Biochemist: This site on a methyltransferase family protein from Alphaproteobacteria mixes greasy methionine and phenylalanine side chains with charged ones, mostly acidic. How does a nanobody cover such a helical surface without leaving buried charges unpartnered?

The target is: MSGFSADWLALREPFDLKARNAEVETAFENALPAGEVTVLDLASGAGSTVAALDQRLRAGGRSSLSWILTDNDAGLLGHAKDRYANVGTTRVSVRQADLALELERLPFSDVDAVTTSAFLDLVDHRFVERLAGCVIAHRQPFLASLSYDGRTQITPGHAYDTIVVEAVNRHQKTDKGFGAALGPDAADFAIGLFQSAGLTVIRGHSDWLIPPGAAAIQMELISGWRAAAGEMDLAADLLSAWFEDRMRLVGEARLSIRVGHIDFAVMPS

The starting nanobody is: QVQLQESGGGLVQAGGSLRLSCAASGNISGLYYMGWYRQAPGKEREFVAAIFTDGITVYADSVKGRFTISRDNAKNTVYLQMNSLKPEDTAVYYCASSDGVYWGQGTQVTVSS

Predicted structure:
Amino acid sequence: MSGFSADWLALREPFDLKARNAEVETAFENALPAGEVTVLDLASGAGSTVAALDQRLRAGGRSSLSWILTDNDAGLLGHAKDRYANVGTTRVSVRQADLALELERLPFSDVDAVTTSAFLDLVDHRFVERLAGCVIAHRQPFLASLSYDGRTQITPGHAYDTIVVEAVNRHQKTDKGFGAALGPDAADFAIGLFQSAGLTVIRGHSDWLIPPGAAAIQMELISGWRAAAGEMDLAADLLSAWFEDRMRLVGEARLSIRVGHIDFAVMPS
Amino acid sequence: QVQLQESGGGLVQAGGSLRLSCAASGNISGLYYMGWYRQAPGKEREFVAAIFTDGITVYADSVKGRFTISRDNAKNTVYLQMNSLKPEDTAVYYCASSDGVYWGQGTQVTVSS
């Protein structure tokens, strides 16, 4: 499934960690029980959620904190396991699973909370309905972080930015291995399901703010956006002109990028 | 997986030239750019130059006009021609490629005054 490399995940992680919404994370933390806590992290990749939350959640008076990381990519799970093998009191286990097929077979009944990061925009509405069902049935706090929301801004602007970003947002809704993806609609759709079930949801923005001079991530993003927009039938000469201008500003360290995301936490009732 | 092998570093006097090479091997079919970063002692790694598969080049302002990046597609090799070298160009130069920031082992460039 994953076209994501461990190197890409490492490149983005500092921006992910900085972007995560503190109010939403506090709401999630306050919903956790005292004592021994186990968290199931869905589509964990290389374990960035552990990096974001482990120390903070352990400091909150819990006698133990353990993570079950699940992903379909055994290589990424191997990287995550190695990452945390020699890190103090951090407790991580891994479980390879095809989430599209095996979601309900995951050990929801054995955990106290569920997390996911940078995942819901890749799945379809049926998967989100199934996931919500699992969380509701087990009355679990749920944290979803870094769901793309369609707001991409590049500063200074270019005349073609809007048409490229619109094409990227259409591309976000194509099949990513779970059927036609919700893309920028994912967070709002998921929040609506939980609210319809009578649950309180705390939400907030978690935008990447990518400063001038962050050339590696800027080149990766702009290259990916050109490729995605080309697949959505934007004219090649338009894309080339846009790409050349954007990359010139990357090299000059004059380009800033904002990528909009939403975080939300679901409170069990 | 992509493997990157840098070569061509060394010691040179200010005003001199060096040519760095980076050969890519492994699963290179997904690469859409290769480039160079550098890191001086006690400083953060900084972007130097990149070349994309369609020939577009990108340069940091500090090297524009002095460095030229080029590509030999037959050899899957990228070159950095560094002219008019200055002591502030002294650093370890790292090759990097797309699909994540993959680093070679680095090659030392030292520019004496």

Structural biologist: Initially, the binder's CDR2 covers target M219, F243 and M247, while its CDR1 tyrosines hydrogen-bond to target E220. Binder D54 and K64 form salt bridges with target R226 and E252, respectively. Numbering runs sequentially along each chain, without an antibody scheme. All structures and binding effects here are computed, reflecting a prediction model's judgment of the interface rather than measurement.

Biochemist: The first round makes the replacement V58→W in CDR2. What happens?

Structural biologist: Predicted affinity falls sharply. Valine rests against target M247, whereas the tryptophan variant has no reliable placement on the target. The large indole probably cannot fit there.

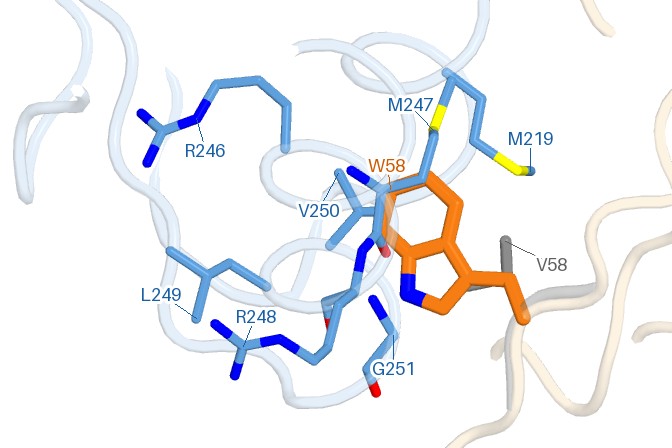
V58→W is overlaid on the parent pose near target M247 and G251, with the old side chain gray, the new one orange and target residues blue. In every panel, a dashed line is a polar contact in that particular model; a bond that most other predictions lack is treated as absent in the text.

Biochemist: What about F52→I/S97→I/G100→D, spanning CDR2 and CDR3?

Structural biologist: That is predicted to weaken binding greatly. Binder F52 lies against target M219, F243 and M247; S97 grazes target E220, and G100 grazes target D7 and E220. The variant's arrangement is uncertain. Losing the ring or adding an acid near acids could each hurt.

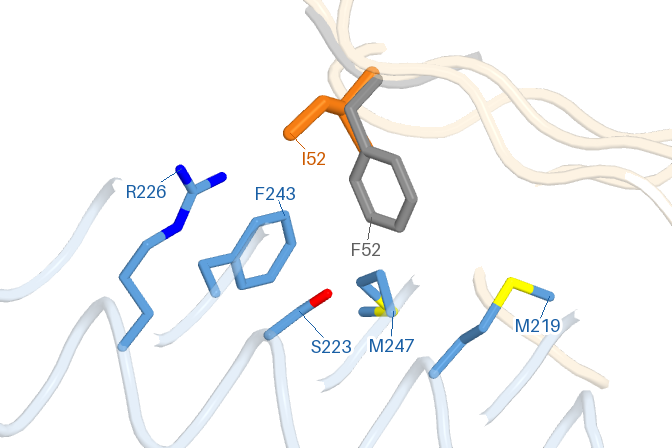
F52→I is overlaid on the parent pose beside target M219, F243 and M247.

Biochemist: And Y33→K/V58→N/G100→H, one in each CDR?

Structural biologist: Predicted affinity is much lower, with no dependable complex. The binder gives up Y33, which touches target M219 and hydrogen-bonds to E220, and puts polar asparagine where valine meets target M247. Either might matter, but neither can be separated from the replacement at the peripheral glycine.

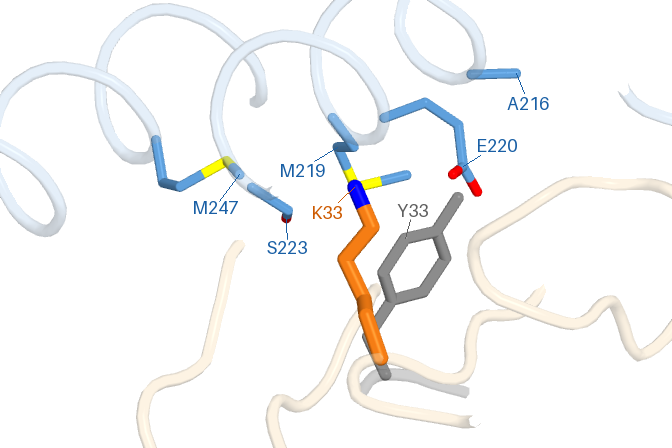
Y33→K is superimposed on the parent pose near target M219 and E220.

Biochemist: How does Y33→F do alone?

Structural biologist: It is predicted to diminish binding. The ring still meets target M219 but loses its packing and hydrogen bond with E220. Binder Y37 also loses its hydrogen bond to the target A216 backbone, though binder Y32 gains contact with target G224. I infer that the carboxylate benefits from a polar partner at position 33.

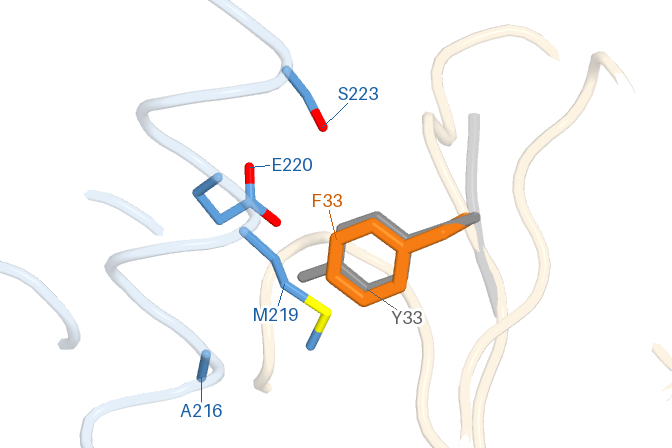
Y33→F is shown with target A216, M219, E220 and S223.

Biochemist: What does adding a hydroxyl through F52→Y do?

Structural biologist: It is predicted to be very harmful. Phenylalanine nestles among target M219, F243 and M247, but the tyrosine variant cannot be placed with confidence. Burying a hydroxyl among those nonpolar groups may be costly.

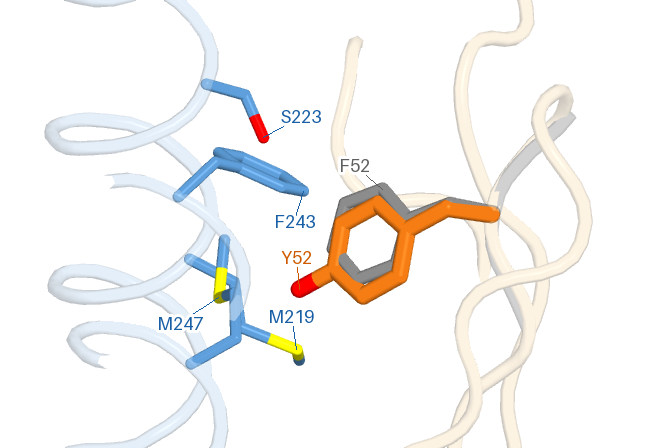
F52→Y is overlaid on the parent pose near target M219, F243 and M247.

Biochemist: How about D54→K/G100→S/Y102→F, in CDR2 and CDR3?

Structural biologist: Predicted affinity falls steeply, and the binding geometry becomes uncertain. Binder D54 pairs with target R226, so lysine would plausibly turn attraction into repulsion. Binder G100 and Y102 only skim the target around D7, although their replacements may contribute.

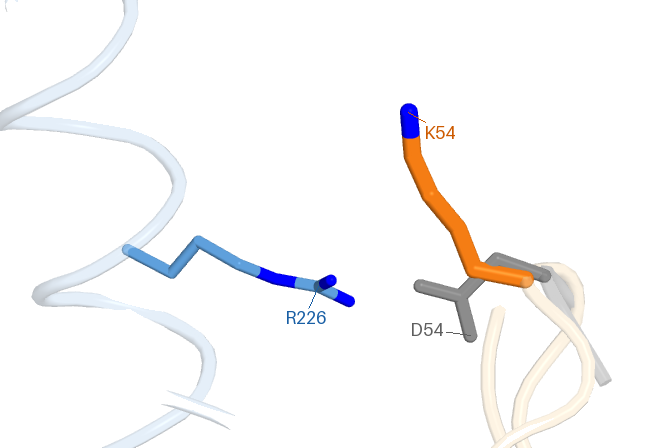
D54→K is superimposed on the parent pose beside target R226.

Biochemist: And V101→A, in CDR3?

Structural biologist: This is predicted to strengthen binding. Valine only brushes target D7 and A216, while alanine settles against D7. Perhaps the smaller side chain allows a closer approach. This variant becomes the parent sequence.

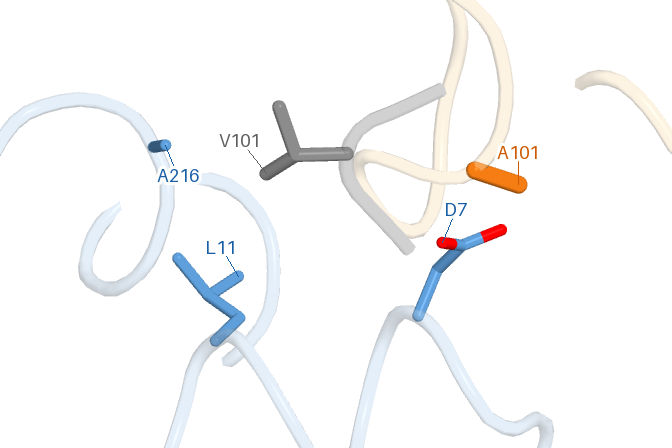
V101→A is shown with target D7, L11 and A216.

Biochemist: On that background, what comes of D54→E/D99→F/G100→L?

Structural biologist: Predicted affinity is lower. Binder E54 keeps the salt bridge to target R226 and reaches F243. Binder F99 keeps its backbone hydrogen bond to target E220, removes a like-charge pairing with it, and meets S223 and G224. Binder L100 contacts target D7 and E220.

The nanobody also shifts. Among other changes, its R45 gains a salt bridge to target D7, while its Y32 loses the hydrogen bond to target E220. That loss may matter, but the contacts give no clear explanation. The parent sequence stays.

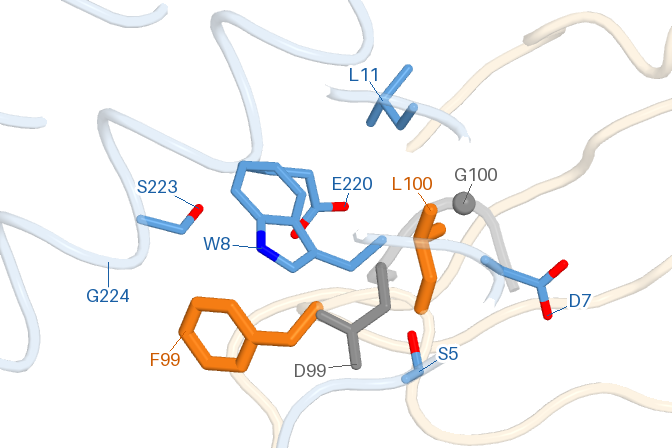
D99→F/G100→L is shown near target D7, E220, S223 and G224.

Biochemist: What does F52→Y do with A101 in place?

Structural biologist: It is again predicted to weaken binding severely. Here the parent's phenylalanine contacts target F243 and M247, and tyrosine yields no trustworthy arrangement. The hydroxyl seems unwelcome in both backgrounds.

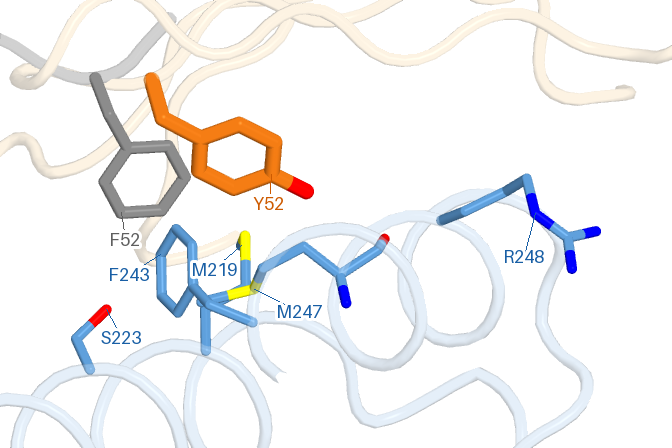
F52→Y is shown among target M219, S223, F243 and M247.

Biochemist: And A50→F, also in CDR2?

Structural biologist: Predicted affinity is far lower. Alanine already touches target M219, and with phenylalanine the complex is poorly defined. There is probably room for a methyl group but not a ring.

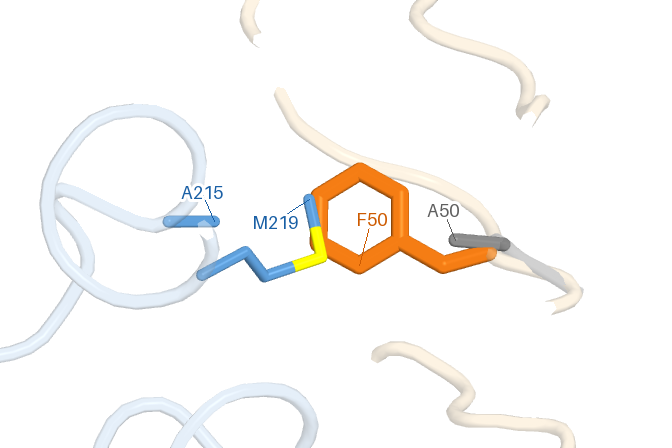
A50→F is overlaid on the parent pose beside target A215 and M219.

Biochemist: How does the round with F52→W/Y59→E/S98→D turn out?

Structural biologist: It is predicted to be strongly harmful, leaving no reliable geometry. Tryptophan may crowd target F243 and M247, where phenylalanine fits. Binder Y59 lightly touches target G251 and E252, and binder S98 grazes target E220, so both new acids could also meet repulsion.

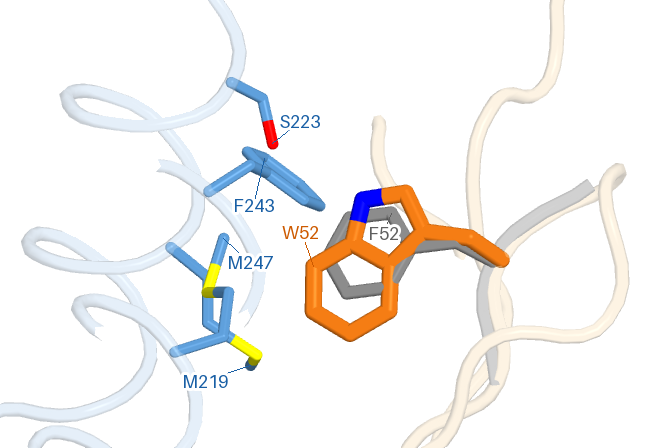
F52→W is superimposed on the parent pose near target M219, F243 and M247.

Biochemist: What about Y32→I/I56→P/V58→I, in CDR1 and CDR2?

Structural biologist: Together they are predicted to diminish binding greatly. Binder Y32 hydrogen-bonds to target E220 and leans on S223, binder I56 covers target F243 and E244, and binder V58 meets target M247. The new contacts are uncertain. Isoleucine cannot supply that hydrogen bond, and proline may distort the backbone, but no single cause is isolated.

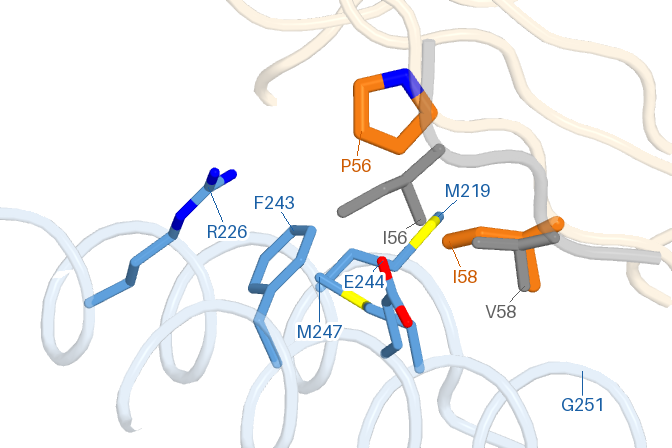
I56→P/V58→I is shown with target F243, E244 and M247.

Biochemist: And Y33→I by itself?

Structural biologist: Predicted affinity falls a long way, and no convincing complex emerges. Isoleucine has neither the ring that lies on target M219 nor the hydroxyl that bonds to E220. The milder penalty for phenylalanine suggests that the flat ring itself contributes.

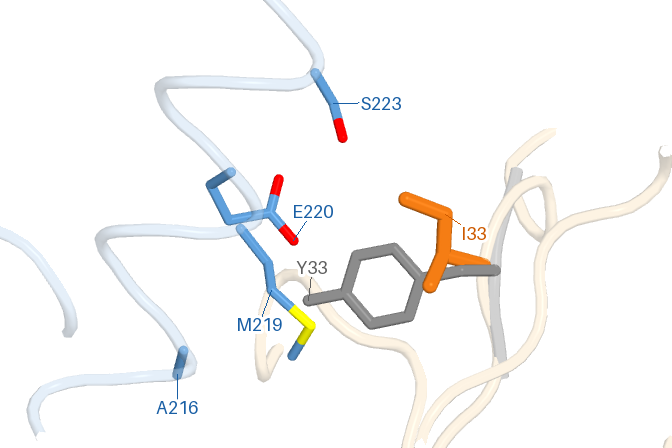
Y33→I is overlaid on the parent pose near target M219 and E220.

Biochemist: What does G100→H do alone?

Structural biologist: It is predicted to be harmless, leaving binding about the same. Glycine skims target D7 and E220, while histidine rests on target A216 to no evident benefit. The parent sequence keeps glycine. This tolerance suggests that the earlier combination containing H100 suffered mainly from its other replacements.

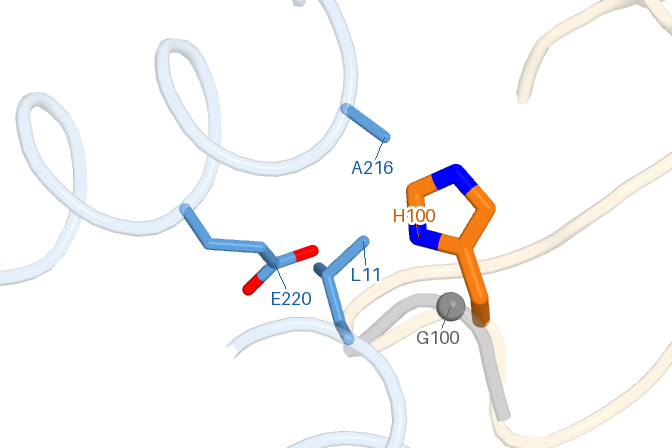
G100→H is shown with target L11, A216 and E220.

Biochemist: How about L31→I/Y33→H/I56→V, in CDR1 and CDR2?

Structural biologist: Predicted affinity rises. Binder H33 retains contact with target M219 and the hydrogen bond to E220, though it no longer lies against that glutamate. Histidine, like tyrosine, offers a flat ring with a polar group. Binder V56 meets target F243 and E244 as isoleucine does, and neither residue at binder position 31 has a consistent target contact. The contacts do not reveal which replacement helps, and all three enter the parent sequence.

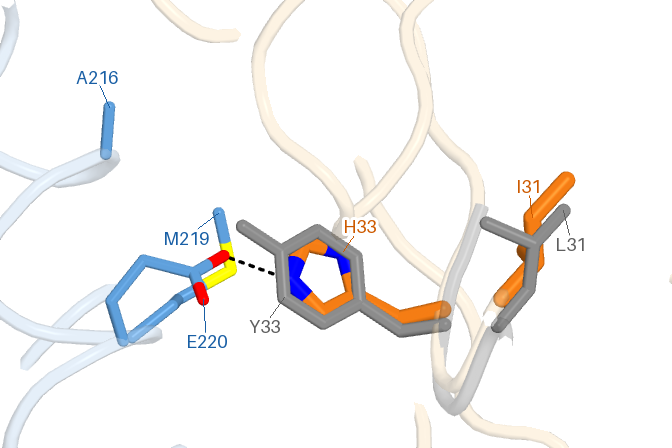
L31→I/Y33→H is shown with target A216, M219 and E220.

Biochemist: And D99→F alone, in CDR3?

Structural biologist: It is predicted to boost binding, and it is carried forward. In this parent sequence, aspartate only brushes target D7. Phenylalanine sits against target D7, W8 and E220, and its backbone hydrogen-bonds to E220. Covering more surface while removing a negative charge near acids plausibly helps. Its earlier appearance in an unfavorable combination shows why a group's result cannot be assigned to each member.

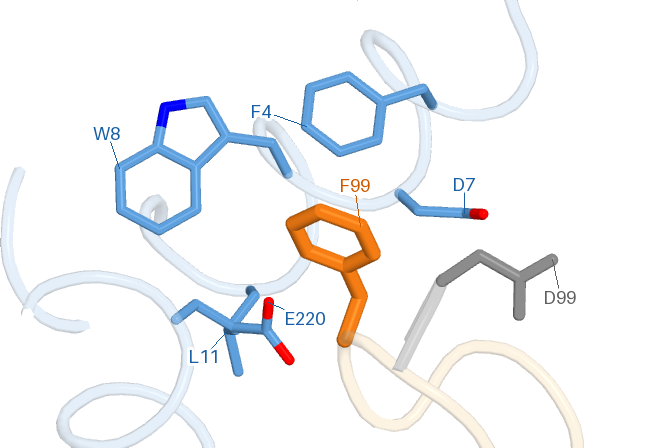
D99→F is shown near target D7, W8 and E220, with the previous binder overlaid on the new pose.

Biochemist: Which design is best overall?

Structural biologist: The one carrying L31→I/Y33→H/I56→V/D99→F/V101→A. Its predicted affinity is far higher than at the start, and its interface is modelled with confidence.

Its sequence is: QVQLQESGGGLVQAGGSLRLSCAASGNISGIYHMGWYRQAPGKEREFVAAIFTDGVTVYADSVKGRFTISRDNAKNTVYLQMNSLKPEDTAVYYCASSFGAYWGQGTQVTVSS

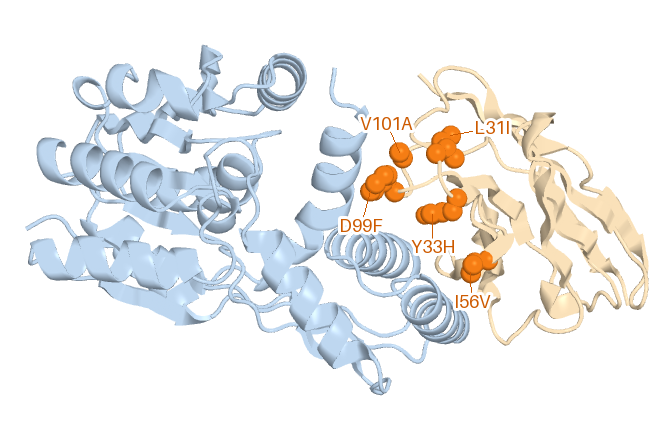
The final complex shows the target in pale blue and the binder in pale orange, with side chains that differ from the start as orange spheres.

Biochemist: So what does this target want from a binder?

Structural biologist: The predictions favor closely fitted nonpolar side chains over target M219, F243 and M247, supplied by binder F47, A50, F52, V56 and V58. Around target E220, they favor hydrogen-bonding rings: tyrosine at binder position 32 and histidine or tyrosine at 33. Binder D54 and K64 maintain salt bridges to target R226 and E252, though neither is tested alone. Near target D7 and W8, the preferred CDR3 has phenylalanine at 99 and a small alanine at 101.

The predictions argue against bulky rings at binder positions 50 and 58, a hydroxyl at 52, and purely nonpolar residues at 33. Reversing the charge at 54 or adding acids near the target's carboxylates also looks risky, although that evidence comes only from combined replacements.